An arginine stands at the edge of a largely hydrophobic, helical patch on FlgC, a rod protein of the bacterial flagellar basal body. That patch is the target site for a 117-residue nanobody, whose variants are compared here. All structures and binding effects are computed predictions, and none has been measured.

Target sequence: MPRLSAFDISAMGLSAQRQRLDVVAENIANVNTTRTPDGGPYRRKQVVFETVLAGQGLPGAEPQGVLVSEVTTDPAPPKTVYEPGHPDADERGFVTLPNVNIVDEMVDLISATRSYEANVTALNATKGMLMKALEIGRR

Starting nanobody: QLQLVESGGGLVQAGGSLRLSCTASGSSDNMGWFRQGPGKEREFVAVITGLGLLAYYVDSVKGRFTISRDNAKNTLYLQMNSLKSEDTAVYYCAAFELDDGILYEYWGKGTRVTVSS

Predicted starting complex, target first:
Amino acid sequence: MPRLSAFDISAMGLSAQRQRLDVVAENIANVNTTRTPDGGPYRRKQVVFETVLAGQGLPGAEPQGVLVSEVTTDPAPPKTVYEPGHPDADERGFVTLPNVNIVDEMVDLISATRSYEANVTALNATKGMLMKALEIGRR
Amino acid sequence: QLQLVESGGGLVQAGGSLRLSCTASGSSDNMGWFRQGPGKEREFVAVITGLGLLAYYVDSVKGRFTISRDNAKNTLYLQMNSLKSEDTAVYYCAAFELDDGILYEYWGKGTRVTVSS
């Protein structure tokens, strides 16, 4: 893989953090989803990041960027609550809820937002340097 | 520390609209709305990021509710359109702040919304 520009590295980071935000948003949207088309409660999702290396396939490859390599299901067990009037309650009156804790999702949301802002700042700095280079080249 | 005061709750007929406001005593990271219906646990409604660039909603309110914030006034809003009887609840403003790996949660006292058929 050829060497990535600072702009490409910043854009990769933006894309990766936005994908993380979208996964967190899906978890939040489904915090009470007791039944999915696959049968059973929604399962919390999480992203796996992967480092992009300069000179991939050659000795001395160096980290240059980040991407989301996959979205996996959190293996943590689902929650159960006593709610016998619920349509999905079992014989004992218990409902199985997603393994989504809204407070923990807020932590992830803040973290992903902060990472997103850092990448926006880096991208804007790179964009500014490119714009100045184009001005100099026009002279 | 951070104080949150909700307003704008009231009685509205189904299909109607209502706008909730929440004034914060200072800035925070993400802010959101939660609600608690009669005999139910508190549930998530919507959240907006610190700069207001992104907003997320529970599926049951998507397309009907819009969260926004005015950081110059430290005020959070929830525009509720096409209200349904199931939207009847006490609505709570929440603010979240992550500092040194510790999550701080701040909650208002709530404002009641009643949707009549």

Numbering runs sequentially along each chain, without an antibody scheme. At the start, the arginine, target R114, forms a salt bridge with binder D29. Binder F44, V47 and F96 gather around target M106, while binder L51 and L54 reach target E117 and L21, respectively. Each mutant is made from the working design, meaning the best so far.

Q: Does N30Y affect how the nanobody binds FlgC?

A: It seems to: predicted binding weakens. Binder N30 lies against target L109 and I110, whereas the tyrosine mutant cannot be placed reliably. The ring may be too large for a spot so close to the helix. The working design keeps N30.

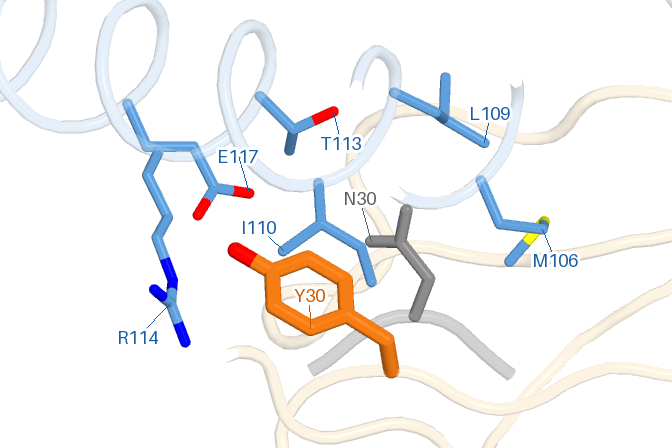
Binder N30Y near target L109, I110 and T113, with the old side chain in gray, the new one in orange and target residues in blue. These views use one predicted model apiece and draw its polar contacts as dashes; the description keeps to bonds found in a majority of the models.

Q: Do V47L and Y56F together leave binding increased, decreased or unchanged?

A: About unchanged, in the prediction. Binder L47 keeps target L109 but loses M106. Binder F56, lacking the tyrosine hydroxyl, keeps target A25 and L109 and adds L21 and T113. The changes could each be neutral or could cancel, and neither is carried forward.

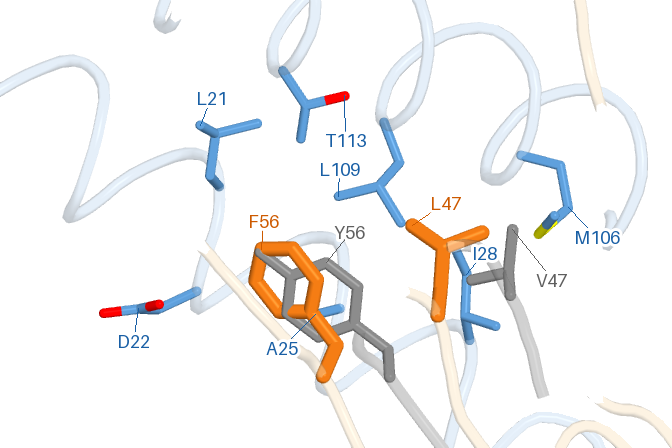
Binder V47L and Y56F with target L21, A25, M106, L109 and T113.

Q: Should E97G be considered a downgrade, an upgrade or a lateral move?

A: A predicted downgrade. Binder E97 only grazes target I110, yet the glycine mutant has no dependable pose. So faint a contact hardly explains the loss; glycine may instead loosen the loop that positions binder F96 and L98. E97 stays.

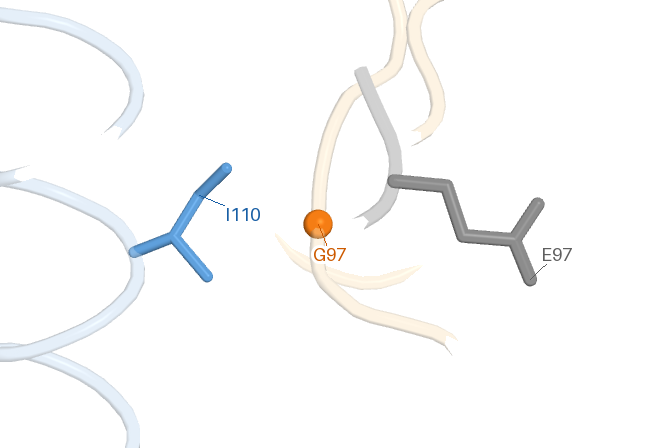
Binder E97G beside target I110.

Q: How would you characterise binding with N30S and V47A combined?

A: As impaired, by prediction. Binder N30 touches target L109 and I110, and binder V47 touches M106 and L109, but where their replacements sit is uncertain. Trimming valine may leave a hydrophobic gap, although the blame cannot be assigned to either change alone. Both are dropped.

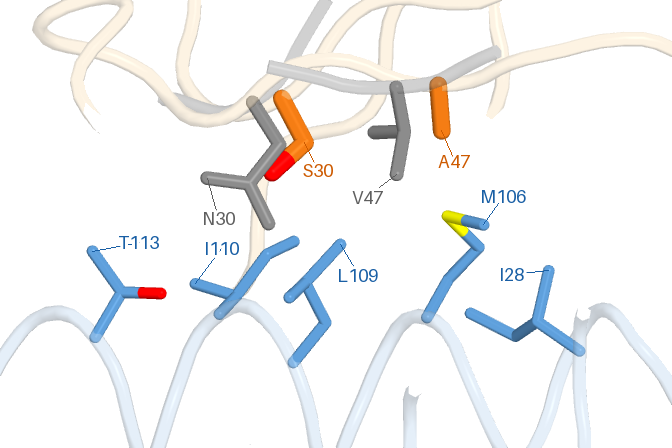
Binder N30S and V47A with target M106, L109 and I110.

Q: Is binding lower or higher after L54F?

A: It is predicted to be higher. Binder L54 rests against target R18 and L21, and phenylalanine keeps both while reaching Y116. The broader ring probably spans the space between these residues more fully. F54 joins the working design.

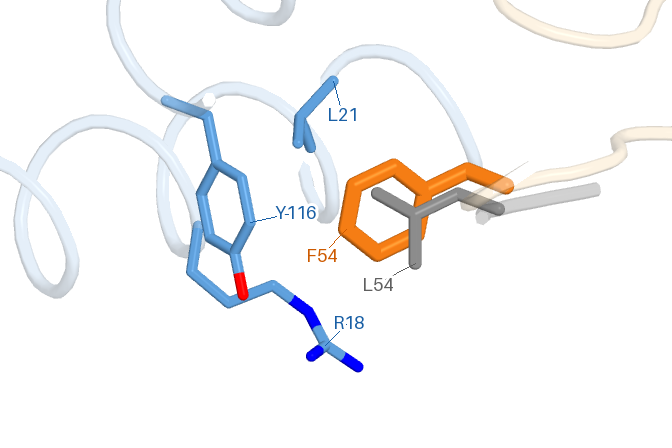
Binder L54F among target R18, L21 and Y116.

Q: True or false: G52L strengthens binding.

A: True, computed binding improves. Binder G52 has no lasting contact, whereas leucine lies against target Y116 and E117. Binder F54 gives up its contact with Y116, but the added side chain seems to cover enough new surface to outweigh that. L52 is carried forward.

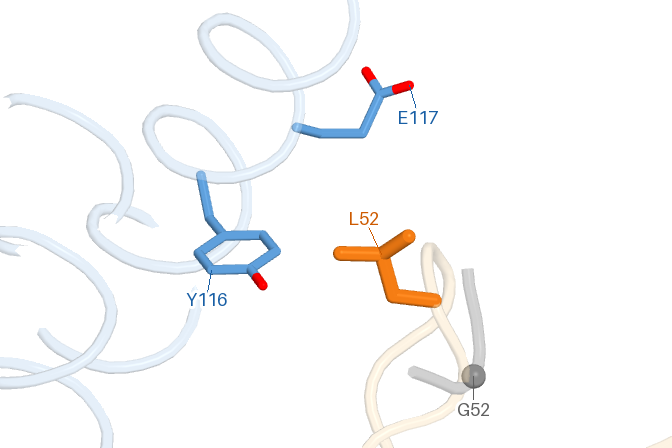
Binder G52L beside target Y116 and E117.

Q: Does V47L on its own affect binding?

A: It doesn't appear to in the model. Binder L47 keeps target M106 and loses L109. Elsewhere, the backbones of binder L51 and L52 gain hydrogen bonds to target E117, while binder D29 loses its salt bridge. Contacts shift without a net benefit, so V47 remains.

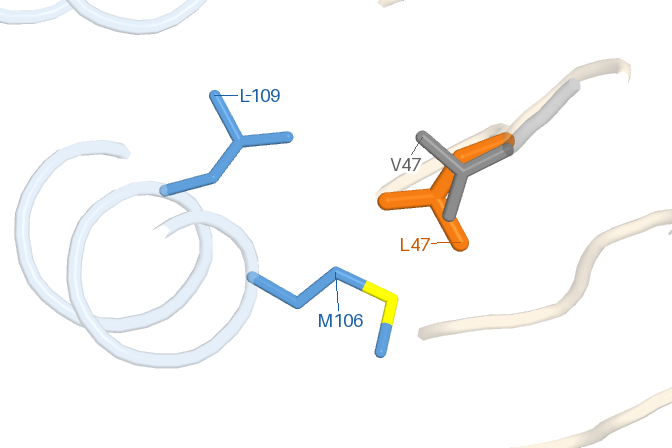
Binder V47L with target M106 and L109.

Q: How would you classify binding after L52I plus L98F: increased, decreased or unchanged?

A: Decreased, and by a large predicted margin. Binder I52 keeps target Y116 and E117 and adds T113. Binder F98, like leucine, meets target V107 and I110 and makes a backbone hydrogen bond to R114. These contacts do not explain the drop. Either new shape might fit poorly against the helix, and neither is kept.

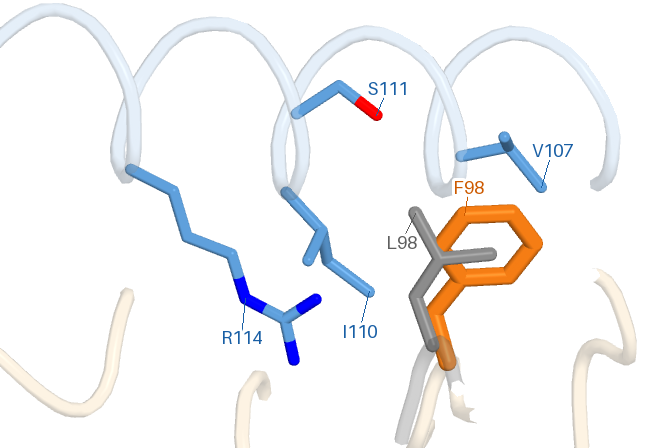
Binder L98F with target V107, I110, S111 and R114.

Q: Would N30A count as a step down, up or sideways from the working design?

A: A step up, as modelled. In the working design, binder N30 touches target I110, and alanine does the same. A plausible reason for the gain is that a methyl group suits this nonpolar surface, whereas an amide must shed water to sit there. A30 is adopted.

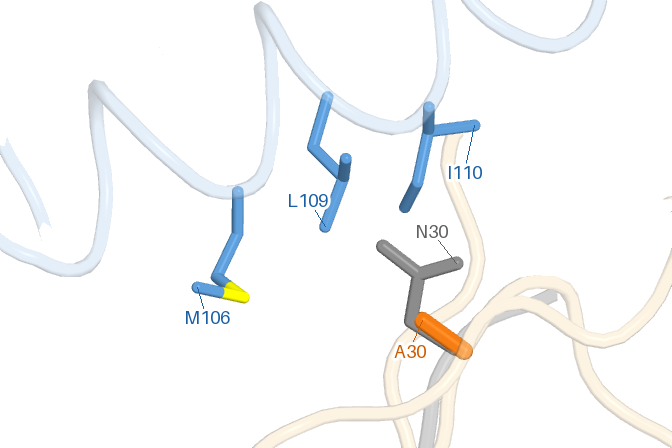
Binder N30A near target M106, L109 and I110.

Q: What is the binding outcome of D29E?

A: Predicted binding is about unchanged. Binder E29 preserves the salt bridge to target R114 but loses aspartate's contact with I110. The flexible arginine can apparently pair with an acid of either length. The working design retains D29.

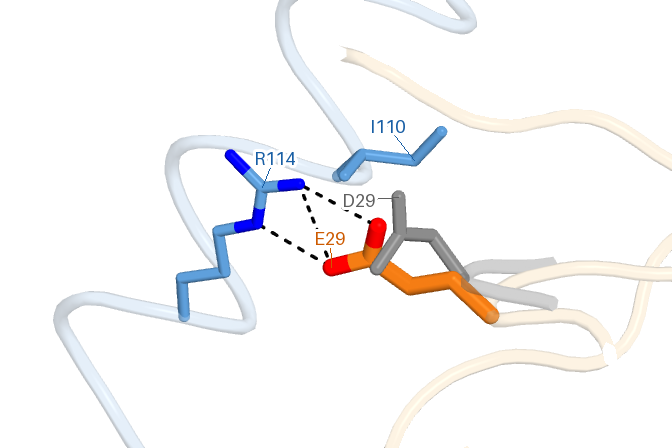
Binder D29E with target I110 and R114.

Q: Does L98I make binding lower or higher?

A: Neither; it is expected to be essentially the same. Binder I98 still lies on target V107 and I110 and keeps the backbone hydrogen bond to R114. Both isomers seem able to cover this aliphatic patch, and L98 stays.

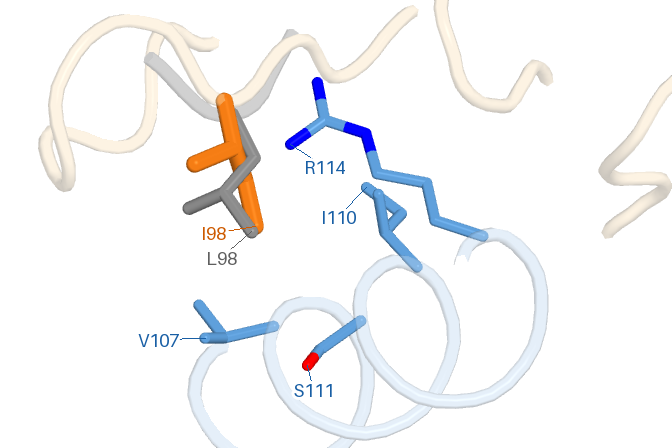
Binder L98I with target V107, I110 and R114.

Q: True or false: L103Y makes binding stronger.

A: False; modelled binding is essentially unchanged. Binder L103 contacts target V103 and V107, and tyrosine adds M106. Other binder residues already cover that methionine, which may be why reaching it brings no advantage. The change is set aside.

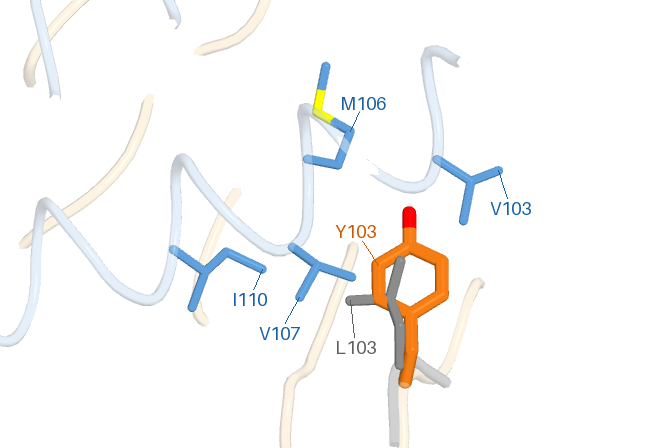
Binder L103Y near target V103, M106 and V107.

Q: Does L52V have any effect on binding?

A: Apparently not, by prediction. The shorter binder V52 touches target T113 in place of leucine's partners, Y116 and E117. One foothold on this helix may be about as useful as the other. L52 remains in the working design.

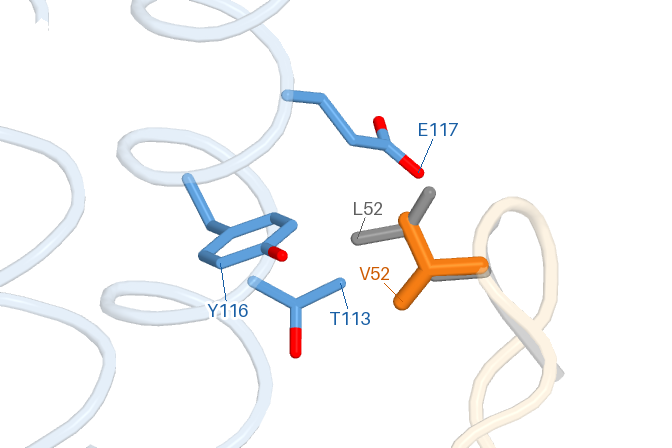
Binder L52V with target T113, Y116 and E117.

Q: Is binding increased, decreased or unchanged by E97Y?

A: Essentially unchanged, as computed. Neither glutamate nor tyrosine at binder position 97 holds a steady contact with the target here. Together with the glycine mutant, this suggests that having a side chain to restrain the backbone matters more than its charge. E97 is retained.

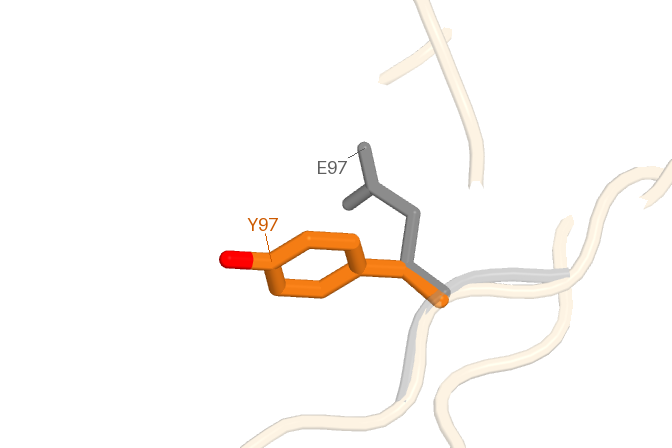
Binder E97Y, with no target residue near enough to be drawn.

Q: Is E105S a downgrade, an upgrade or neither?

A: Neither: the prediction is a lateral move. Binder E105 just brushes target V103, and serine makes no persistent contact. There is probably little to lose at this fringe of the interface, and the working design stays as it is.

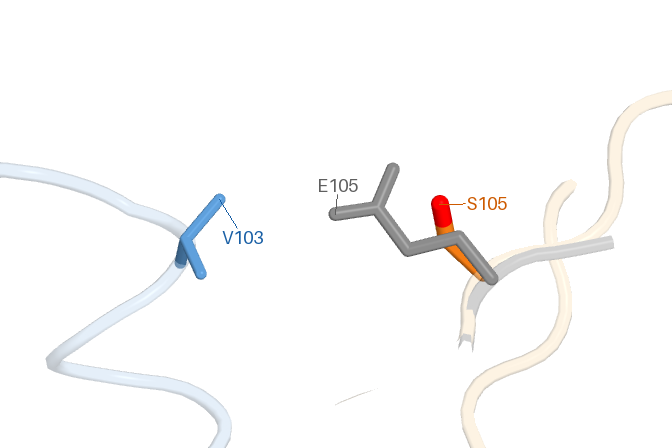
Binder E105S near target V103.

Q: How would you describe binding after Y56W?

A: Impaired, in the model. Binder Y56 sits against target A25, I28 and L109. Tryptophan keeps these and adds L21, while binder F54 trades L21 for T113. The bulkier ring may crowd the space between the target's helices, though the contacts alone do not establish that. Y56 stays.

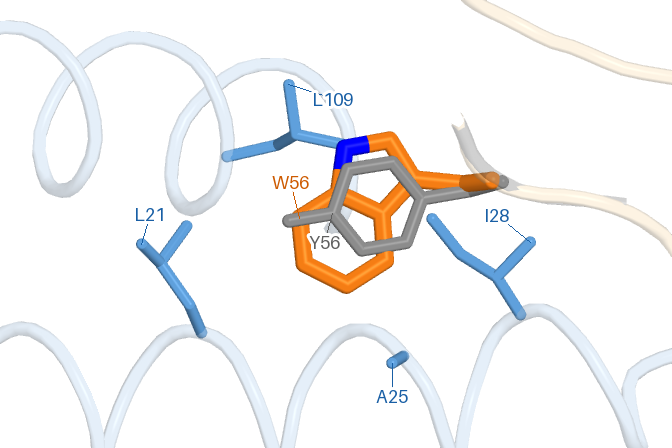
Binder Y56W among target L21, A25, I28 and L109.

Q: After D29Q, is binding lower or higher?

A: Neither; it is predicted to be about the same. Binder Q29 keeps target I110 and replaces the salt bridge to R114 with a hydrogen bond. A neutral polar partner therefore seems sufficient for the arginine. D29 is kept.

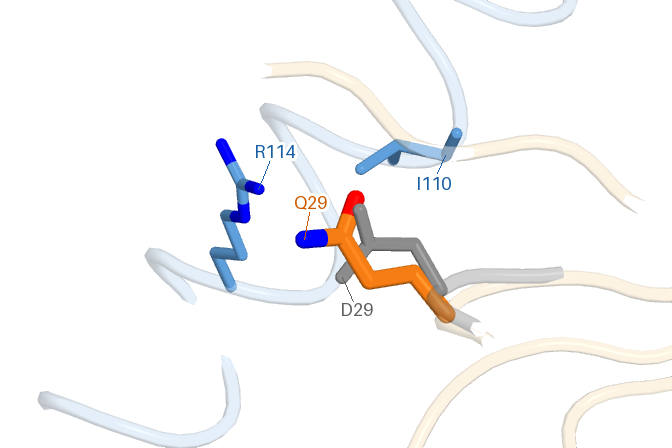
Binder D29Q with target I110 and R114.

Q: True or false: G50R and F96L together strengthen binding.

A: True, predicted binding improves. Binder position 50 has no stable target contact as glycine or arginine, and binder L96 touches target M106 just as phenylalanine does. Elsewhere, binder L51 gains target R114 and binder F54 gains T113. The loop carrying them may settle differently, but neither change can be credited alone. Both are adopted.

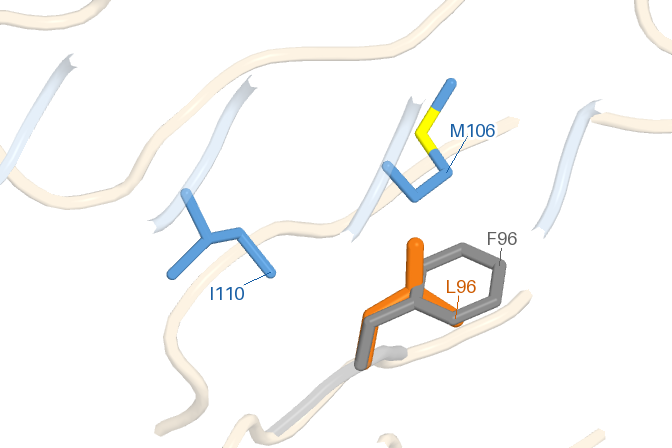
Binder F96L with target M106 and I110.

The best design overall carries N30A, G50R, G52L, L54F and F96L. Its predicted binding is far better than that of the start, and its interface is modelled with confidence.

Final nanobody: QLQLVESGGGLVQAGGSLRLSCTASGSSDAMGWFRQGPGKEREFVAVITRLLLFAYYVDSVKGRFTISRDNAKNTLYLQMNSLKSEDTAVYYCAALELDDGILYEYWGKGTRVTVSS

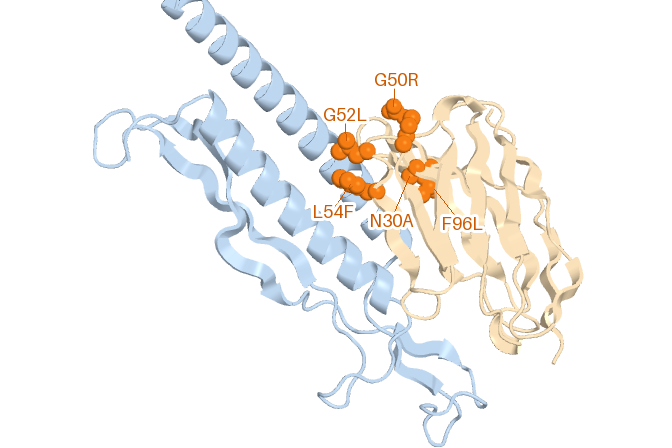
The whole final complex, with the target in pale blue, the binder in pale orange and side chains that differ from the start as orange spheres.

The predictions favor a binder that covers FlgC's helices with well-sized hydrophobic side chains. At the centre, binder F44, V47 and L96 surround target M106, binder F34 meets I102, and binder L98 and L103 cover V107. Binder position 30, against target I110, does best with small, nonpolar alanine. Toward target L21 and Y116, more bulk is favored: an aromatic ring at binder 54, and leucine or valine at 52. Leucine and isoleucine serve equally at binder 98, and a single ring suits 56.

Polar contacts line the edges, where binder E43 hydrogen-bonds to target N32 and binder 29 can offer target R114 either an acid or glutamine. Extra backbone hydrogen bonds to target E117 appear in both neutral and weaker mutants, so they are a poor guide. The predictions disfavor tyrosine at binder 30, tryptophan at 56 and glycine at 97, along with the pairing of N30S with V47A and, most strongly, that of L52I with L98F.